The binder covers a patch of strands and loops on a DAGKc domain-containing protein from Actinomycetes. This surface is rich in positively charged arginine, with prolines and a leucine offering nonpolar footholds.

Target sequence: MRGIVLACGNTQSPLITDGDGFEVRRVSERPGKAEVDPLLADLGDRRLVVVGTDGDLNAVALRLLRTERLTEVVVGYVPVSPKSQVAELWGLPTDLGRALDLARTGDADRVPLVRDDVGGVLVGLGSLGPVRGVGYCDDTVVLRGPASRLEVTPDPDGGAGLVVRVVQRRLLGRKTTTTTGRAFQLGCVPAHVESDGHAHPRPMSKWTWYRHTEDLRLVRGMR

Starting binder, a helical miniprotein of 65 residues: MLTPRERVIKMGLSYGFTEEEAEFVYEMAMNDVDNDEKKVDEFAKLIFEKYPDKLYEELKYFLGQ

This is the structural model for those sequences.
Amino acid sequence: MRGIVLACGNTQSPLITDGDGFEVRRVSERPGKAEVDPLLADLGDRRLVVVGTDGDLNAVALRLLRTERLTEVVVGYVPVSPKSQVAELWGLPTDLGRALDLARTGDADRVPLVRDDVGGVLVGLGSLGPVRGVGYCDDTVVLRGPASRLEVTPDPDGGAGLVVRVVQRRLLGRKTTTTTGRAFQLGCVPAHVESDGHAHPRPMSKWTWYRHTEDLRLVRGMR
Amino acid sequence: MLTPRERVIKMGLSYGFTEEEAEFVYEMAMNDVDNDEKKVDEFAKLIFEKYPDKLYEELKYFLGQ
């Protein structure tokens, strides 16, 4: 299998080098249209390996969505942080050498891709907290009142497409609830949204995450 | 006939809280009793009578962002 390794931001390692049929291309953190789209246009049937943060993978997935290449391009992910929420969600190695080996040679699975209603995507962890409002997962009310955190991920088991986790403080202890569905909708006292480690620039009084109709082809291992 | 929310608000006003404070207690109590409206009045009363400092701490946390 041959491909391109996108080394995002200031990623440095002797393991990230041309070889084994892979060419290394260095791009900025959270690379945009100008850096990604030409690579996708020339990619052919080659694999794309993203080395970087969850936000870097988010940016690349967004370009795959916008250029209609989700169904065609196999994506490997090599997290630079052992705390990657994408790596935790999908069971990816965080050791650089093992992550590179998997990303270059492993089989891809189809995994849900989540979108928001402000033109972005979610590949790992979306969150708000503290937050006060009304939230729905499909037709189920999952929040009415305060929560210390709301978390949304793509569903690691596929299913309906996403998972909503609500963490609420109680007088005695805390309550965590988990709901699966295709869409999460929130109306709230203005709150700050974070997607894949990147904060949305404005507080929001409403927000939606929903499963996109096409999956991401993410390398997770041998079939 | 009063809704569970209206009952808790009326209770909070009788204890000298504002309507906004009493509404927040309703939300806290409903969360604590897992939306069991048969339990909400007793739990709200506990907050108003015994835990006003916790109410103000939670208000500051959730409304001060």

At the start, the binder's acidic E27, D34 and E58 form salt bridges with the target, while its aromatic F24, Y61 and F62 lie over the target's prolines. All replacements are in the binder, and residues numbered above 65 belong to the target. Each candidate is compared with the baseline, the best design so far. Every structure, gain, loss and tie here is a computational estimate, not a measurement.

## Candidate 1

Problem: What does N31->D do in helix 2?

Solution: It ranks far worse. N31 hydrogen-bonds to target Q168 and, through backbone, to K175, whereas the variant cannot be placed reliably. Aspartate lacks the amide's hydrogen-bond donor, which may matter more here than added negative charge.

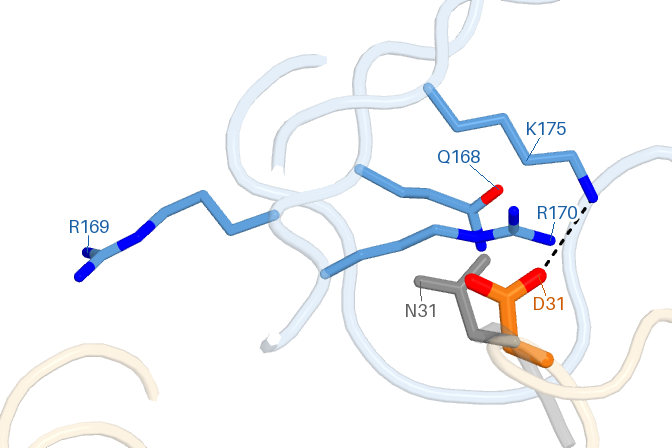
N31->D near target Q168, R169, R170 and K175, with the old side chain gray, the new one orange and target residues blue. Here and below, any dashes link polar atoms that lie close in one sampled model; the text goes by what most predictions agree on, which may be fewer bonds.

## Candidate 2

Problem: How does D32->E, a longer acid in helix 2, compare?

Solution: It is predicted to be harmless, ranking about the same, and the baseline stays. Both acids rest against target R170 and hydrogen-bond to the L171 backbone. Packing against L171 is lost, while binder N31 gains a backbone hydrogen bond to R170.

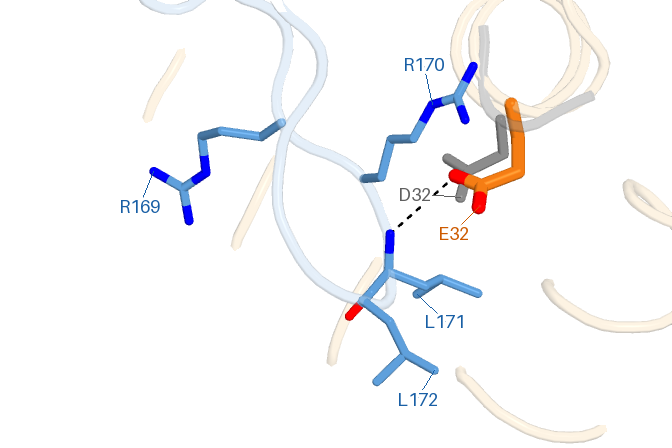
D32->E beside target R169, R170, L171 and L172.

## Candidate 3

Problem: What follows from E21->Q + D32->E + Y56->K, in helices 2 and 4?

Solution: Predicted affinity is higher, and all three enter the baseline. E32 keeps the aspartate's contacts, including packing against target L171, and N31 again gains its bond to R170. Positions 21 and 56 have no lasting target contact before or after. Since D32->E alone is neutral, one or both probably contribute, though the contacts do not show how.

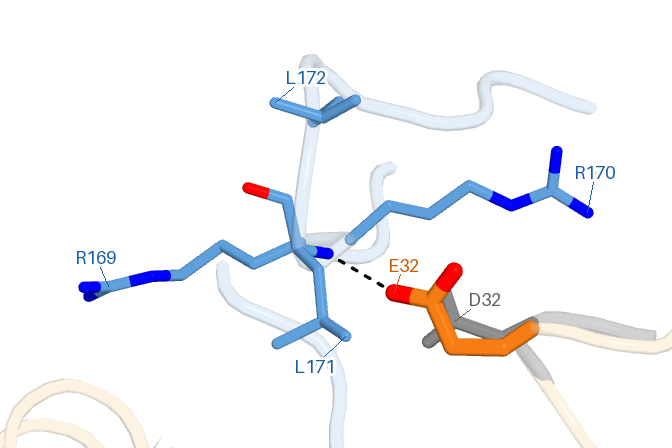
D32->E with target R169, R170, L171 and L172.

## Candidate 4

Problem: How does helix 2 respond to N31->H + E32->R?

Solution: The pair is predicted to be very harmful. In the baseline, N31 touches target Q168 and hydrogen-bonds with R169 and R170, while E32 lies against R170 and L171. No dependable pose remains. Arginine may repel R170, and histidine may fit poorly, but their effects cannot be separated.

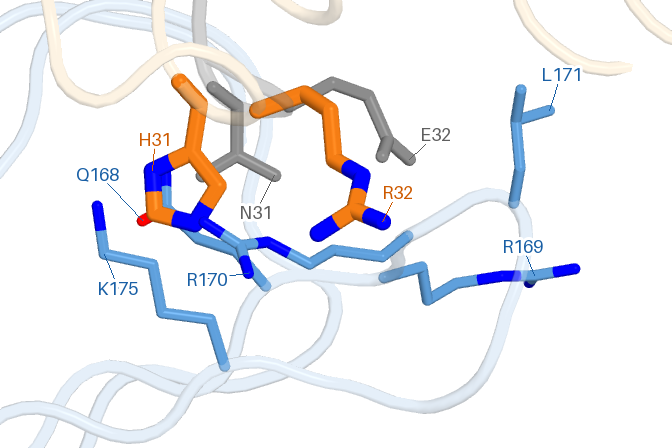
N31->H + E32->R laid onto the earlier pose, near target Q168, R169, R170, L171 and K175.

## Candidate 5

Problem: Where does D34->P + K39->H + F62->L rank?

Solution: Far worse, with its placement uncertain. Proline removes the loop acid that bridges to target R170 and K175. Leucine removes the helix 4 ring covering P130, P146, A147 and R169. Either loss could matter, while K39 in helix 3 has no regular target partner.

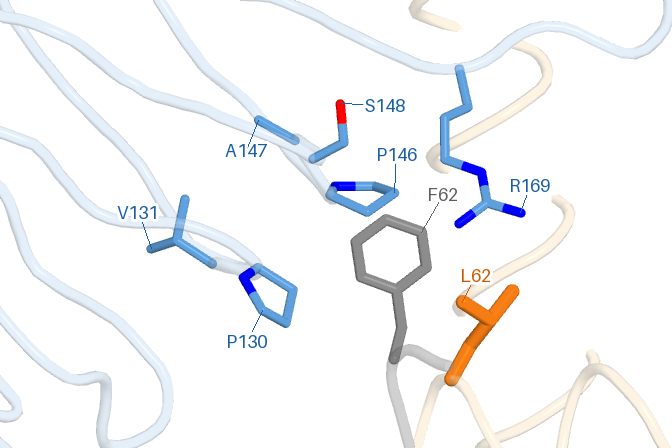
F62->L on the earlier pose, facing target P130, P146, A147 and R169.

## Candidate 6

Problem: What is the effect of E32->K + D34->E + Y61->Q?

Solution: This candidate is predicted to bind much worse, and no convincing complex emerges. It reverses a charge beside target R170, lengthens the acid paired with R170 and K175, and removes a helix 4 ring from P130 and R169. Any of these could contribute.

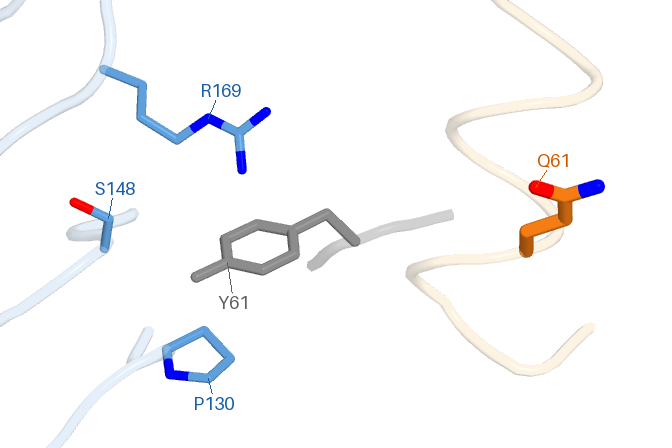
Y61->Q overlaid on the earlier pose, with target P130, S148 and R169.

## Candidate 7

Problem: How does N31->Q + E32->V + F62->M fare?

Solution: It ranks far worse and has no reliable pose. The longer amide may misalign N31's hydrogen bonds, valine drops the charge near target R170, and flexible methionine replaces a flat ring against P130 and P146. No single cause is isolated.

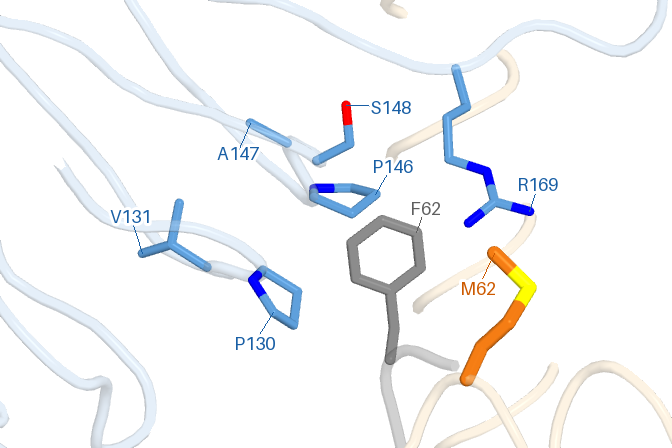
F62->M on the earlier pose, near target P130, P146, A147 and R169.

## Candidate 8

Problem: What happens with E32->I alone?

Solution: Predicted affinity is much lower, and the binding position becomes unclear. Isoleucine might seem a natural partner for target L171, but its side chain can neither hydrogen-bond to that residue's backbone nor complement the charge of R170. Nonpolar bulk appears insufficient here.

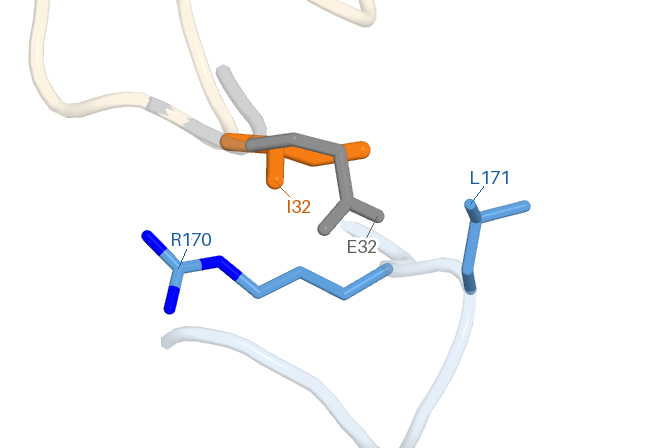
E32->I laid onto the earlier pose beside target R170 and L171.

## Candidate 9

Problem: What does E27->Q change in helix 2?

Solution: It is predicted to be very harmful. E27 forms a salt bridge with target R132 and sits against G145 and P146, while the variant finds no trustworthy placement. Glutamine keeps nearly the same shape, so the missing charge is the likely cause.

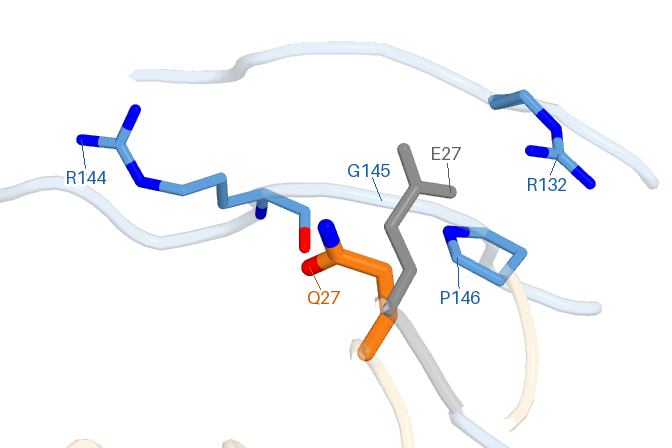
E27->Q among target R132, R144, G145 and P146.

## Candidate 10

Problem: How does F24->D + F62->W, in helices 2 and 4, compare?

Solution: It ranks far worse, without a well-defined complex. F24 lies against target R132 and P146, and aspartate gives up that broad contact despite its complementary charge. Tryptophan may also be too large for F62's place by the prolines.

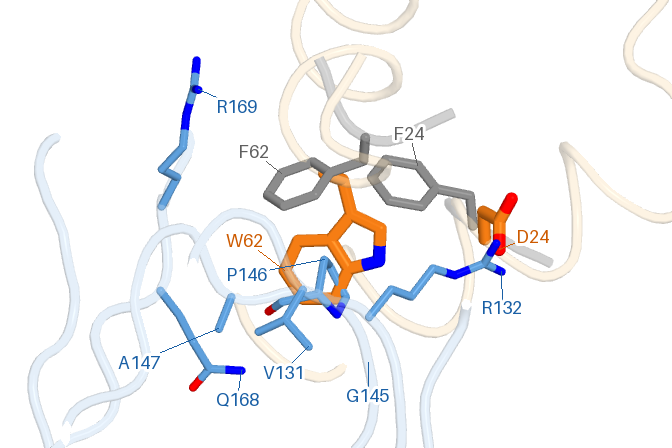
F24->D + F62->W on the earlier pose, with target R132, P146, A147 and R169.

## Candidate 11

Problem: What comes of E32->Q?

Solution: The design is predicted to bind much worse, and its pose is uncertain. Glutamine could in principle keep the hydrogen bond to the target's L171 backbone. Since both acids serve here and neither glutamine nor isoleucine does, negative charge near R170 seems important.

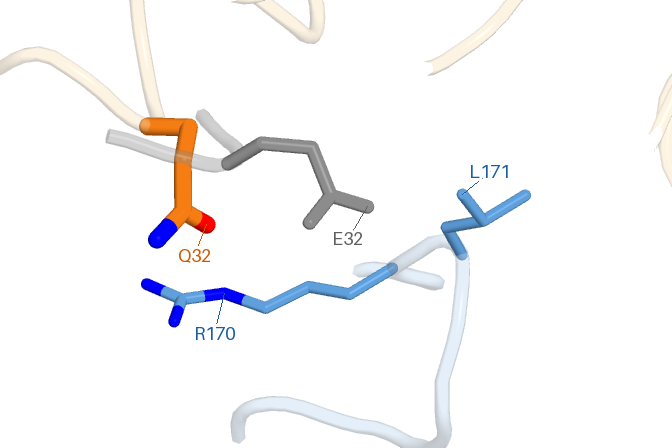
E32->Q next to target R170 and L171.

## Candidate 12

Problem: Where does N35->Q + L63->I, in a loop and helix 4, rank?

Solution: It ranks better and becomes the baseline. N35 has no persistent partner, but the longer Q35 reaches target R144. I63 settles against R132, which L63 only grazes, and binder N31 gains a hydrogen bond to the P146 backbone. The wider contact plausibly helps, though neither replacement can take sole credit.

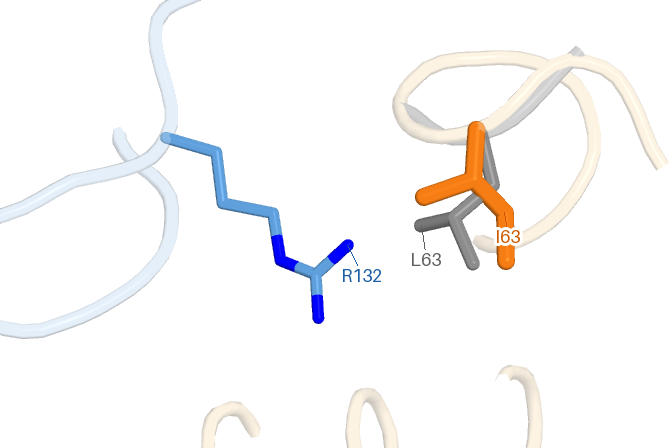
L63->I beside target R132.

## Candidate 13

Problem: What does E57->Y do in helix 4?

Solution: Predicted affinity is much lower. E57 only brushes target R169, yet the variant cannot be placed with confidence. So slight a contact does not explain the drop, although lost charge attraction or added bulk might.

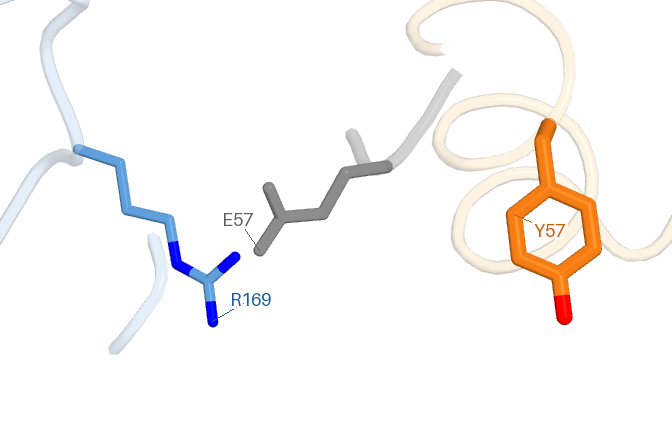
E57->Y overlaid on the earlier pose near target R169.

## Candidate 14

Problem: How does E23->D + F62->N fare?

Solution: It is predicted to be very harmful, leaving no settled pose. E23 in helix 2 hardly meets target R132, whereas F62 now covers P130, P146, A147 and S148. Trading that ring for a small polar amide is the likelier cause, though it is not tested alone.

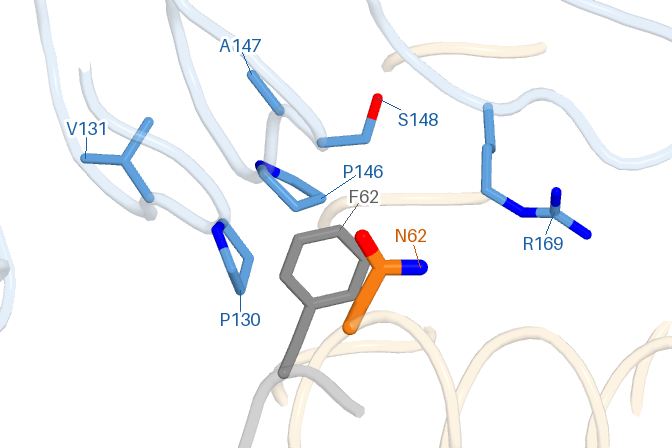
F62->N facing target P130, P146, A147 and S148.

## Candidate 15

Problem: What follows from N31->H + K54->T?

Solution: The pair ranks far worse, with no credible placement. N31 hydrogen-bonds with target P146, Q168 and R170, a network that a histidine ring may disturb. Threonine in helix 4 removes a positive charge near R169, but may also lose K54's contact with L171.

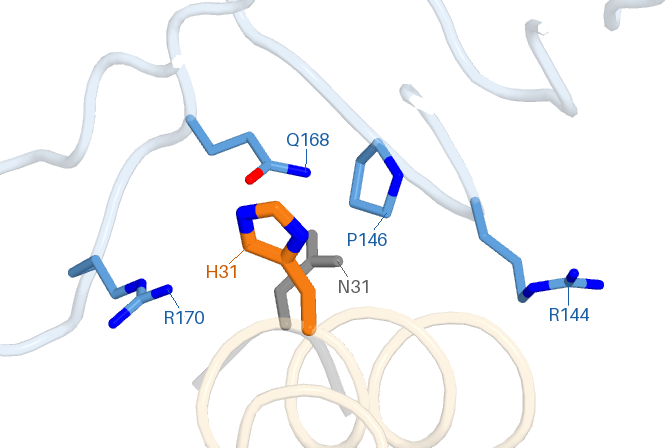
N31->H on the earlier pose, among target R144, P146, Q168 and R170.

## Candidate 16

Problem: What is the effect of E23->A + F43->Y + F62->A?

Solution: It is predicted to bind much worse, and the complex is poorly defined. The alanines remove a marginal contact with target R132 and the ring over P130 and P146. Tyrosine adds a hydroxyl where helix 3 meets L171. Losing F62 is again a suspect, but not a proven cause.

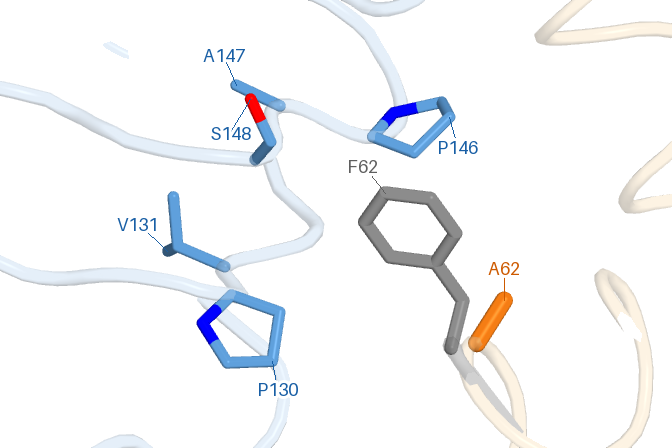
F62->A laid onto the earlier pose, with target P130, P146, A147 and S148.

## Candidate 17

Problem: How does helix 4 respond to F62->R + I63->H?

Solution: Predicted affinity is much lower, and no dependable pose is found. F62 on the target's prolines and I63 on R132 both give way to polar side chains. Extra positive charge probably suits this arginine-rich surface poorly as well.

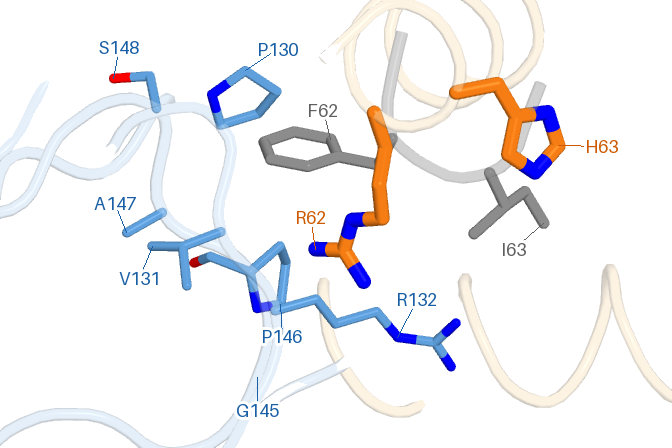
F62->R + I63->H on the earlier pose, near target P130, R132, P146 and A147.

## Candidate 18

Problem: What happens with F43->M in helix 3?

Solution: It is predicted to be helpful and joins the baseline. F43 rests against target L171, while M43 makes only glancing contact, so this contact does not explain the gain. Flexible methionine may let its neighbours fit better, since binder I47, Y51 and K54 lie against L171 in the resulting model.

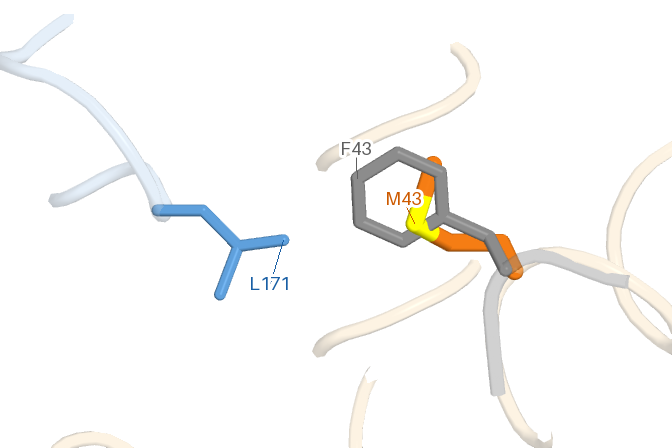
F43->M beside target L171.

## What the predictions favor

Candidate 18 is the best design overall. It carries E21->Q + D32->E + N35->Q + F43->M + Y56->K + L63->I, ranks far better than the start and has a confidently predicted interface.

Final sequence: MLTPRERVIKMGLSYGFTEEQAEFVYEMAMNEVDQDEKKVDEMAKLIFEKYPDKLKEELKYFIGQ

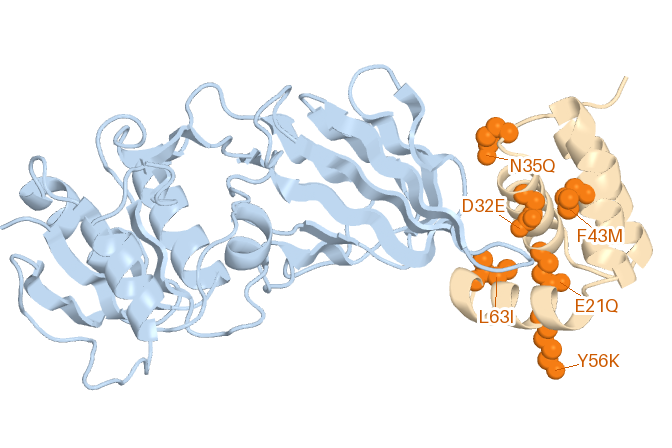
The whole final complex, with the target pale blue, the binder pale orange and side chains that differ from the start as orange spheres.

The predictions favor acids facing the target's basic residues: E27 at R132, an acid at position 32 beside R170, D34 at R170 and K175, and E58 at R169. Single replacements support the charges at 27 and 32, along with keeping E57 and the small hydrogen-bonding amide of N31.

They also favor aromatic F24, Y61 and F62 over the target's prolines, although these are only ever changed alongside other residues. Binder I47, Y51 and K54 supply packing around L171, with methionine preferred to phenylalanine at 43, and Q35 and I63 are favored as a pair. The changes to avoid are neutralizing or reversing the interface acids, replacing N31, and trading the rings over the prolines for small or charged side chains.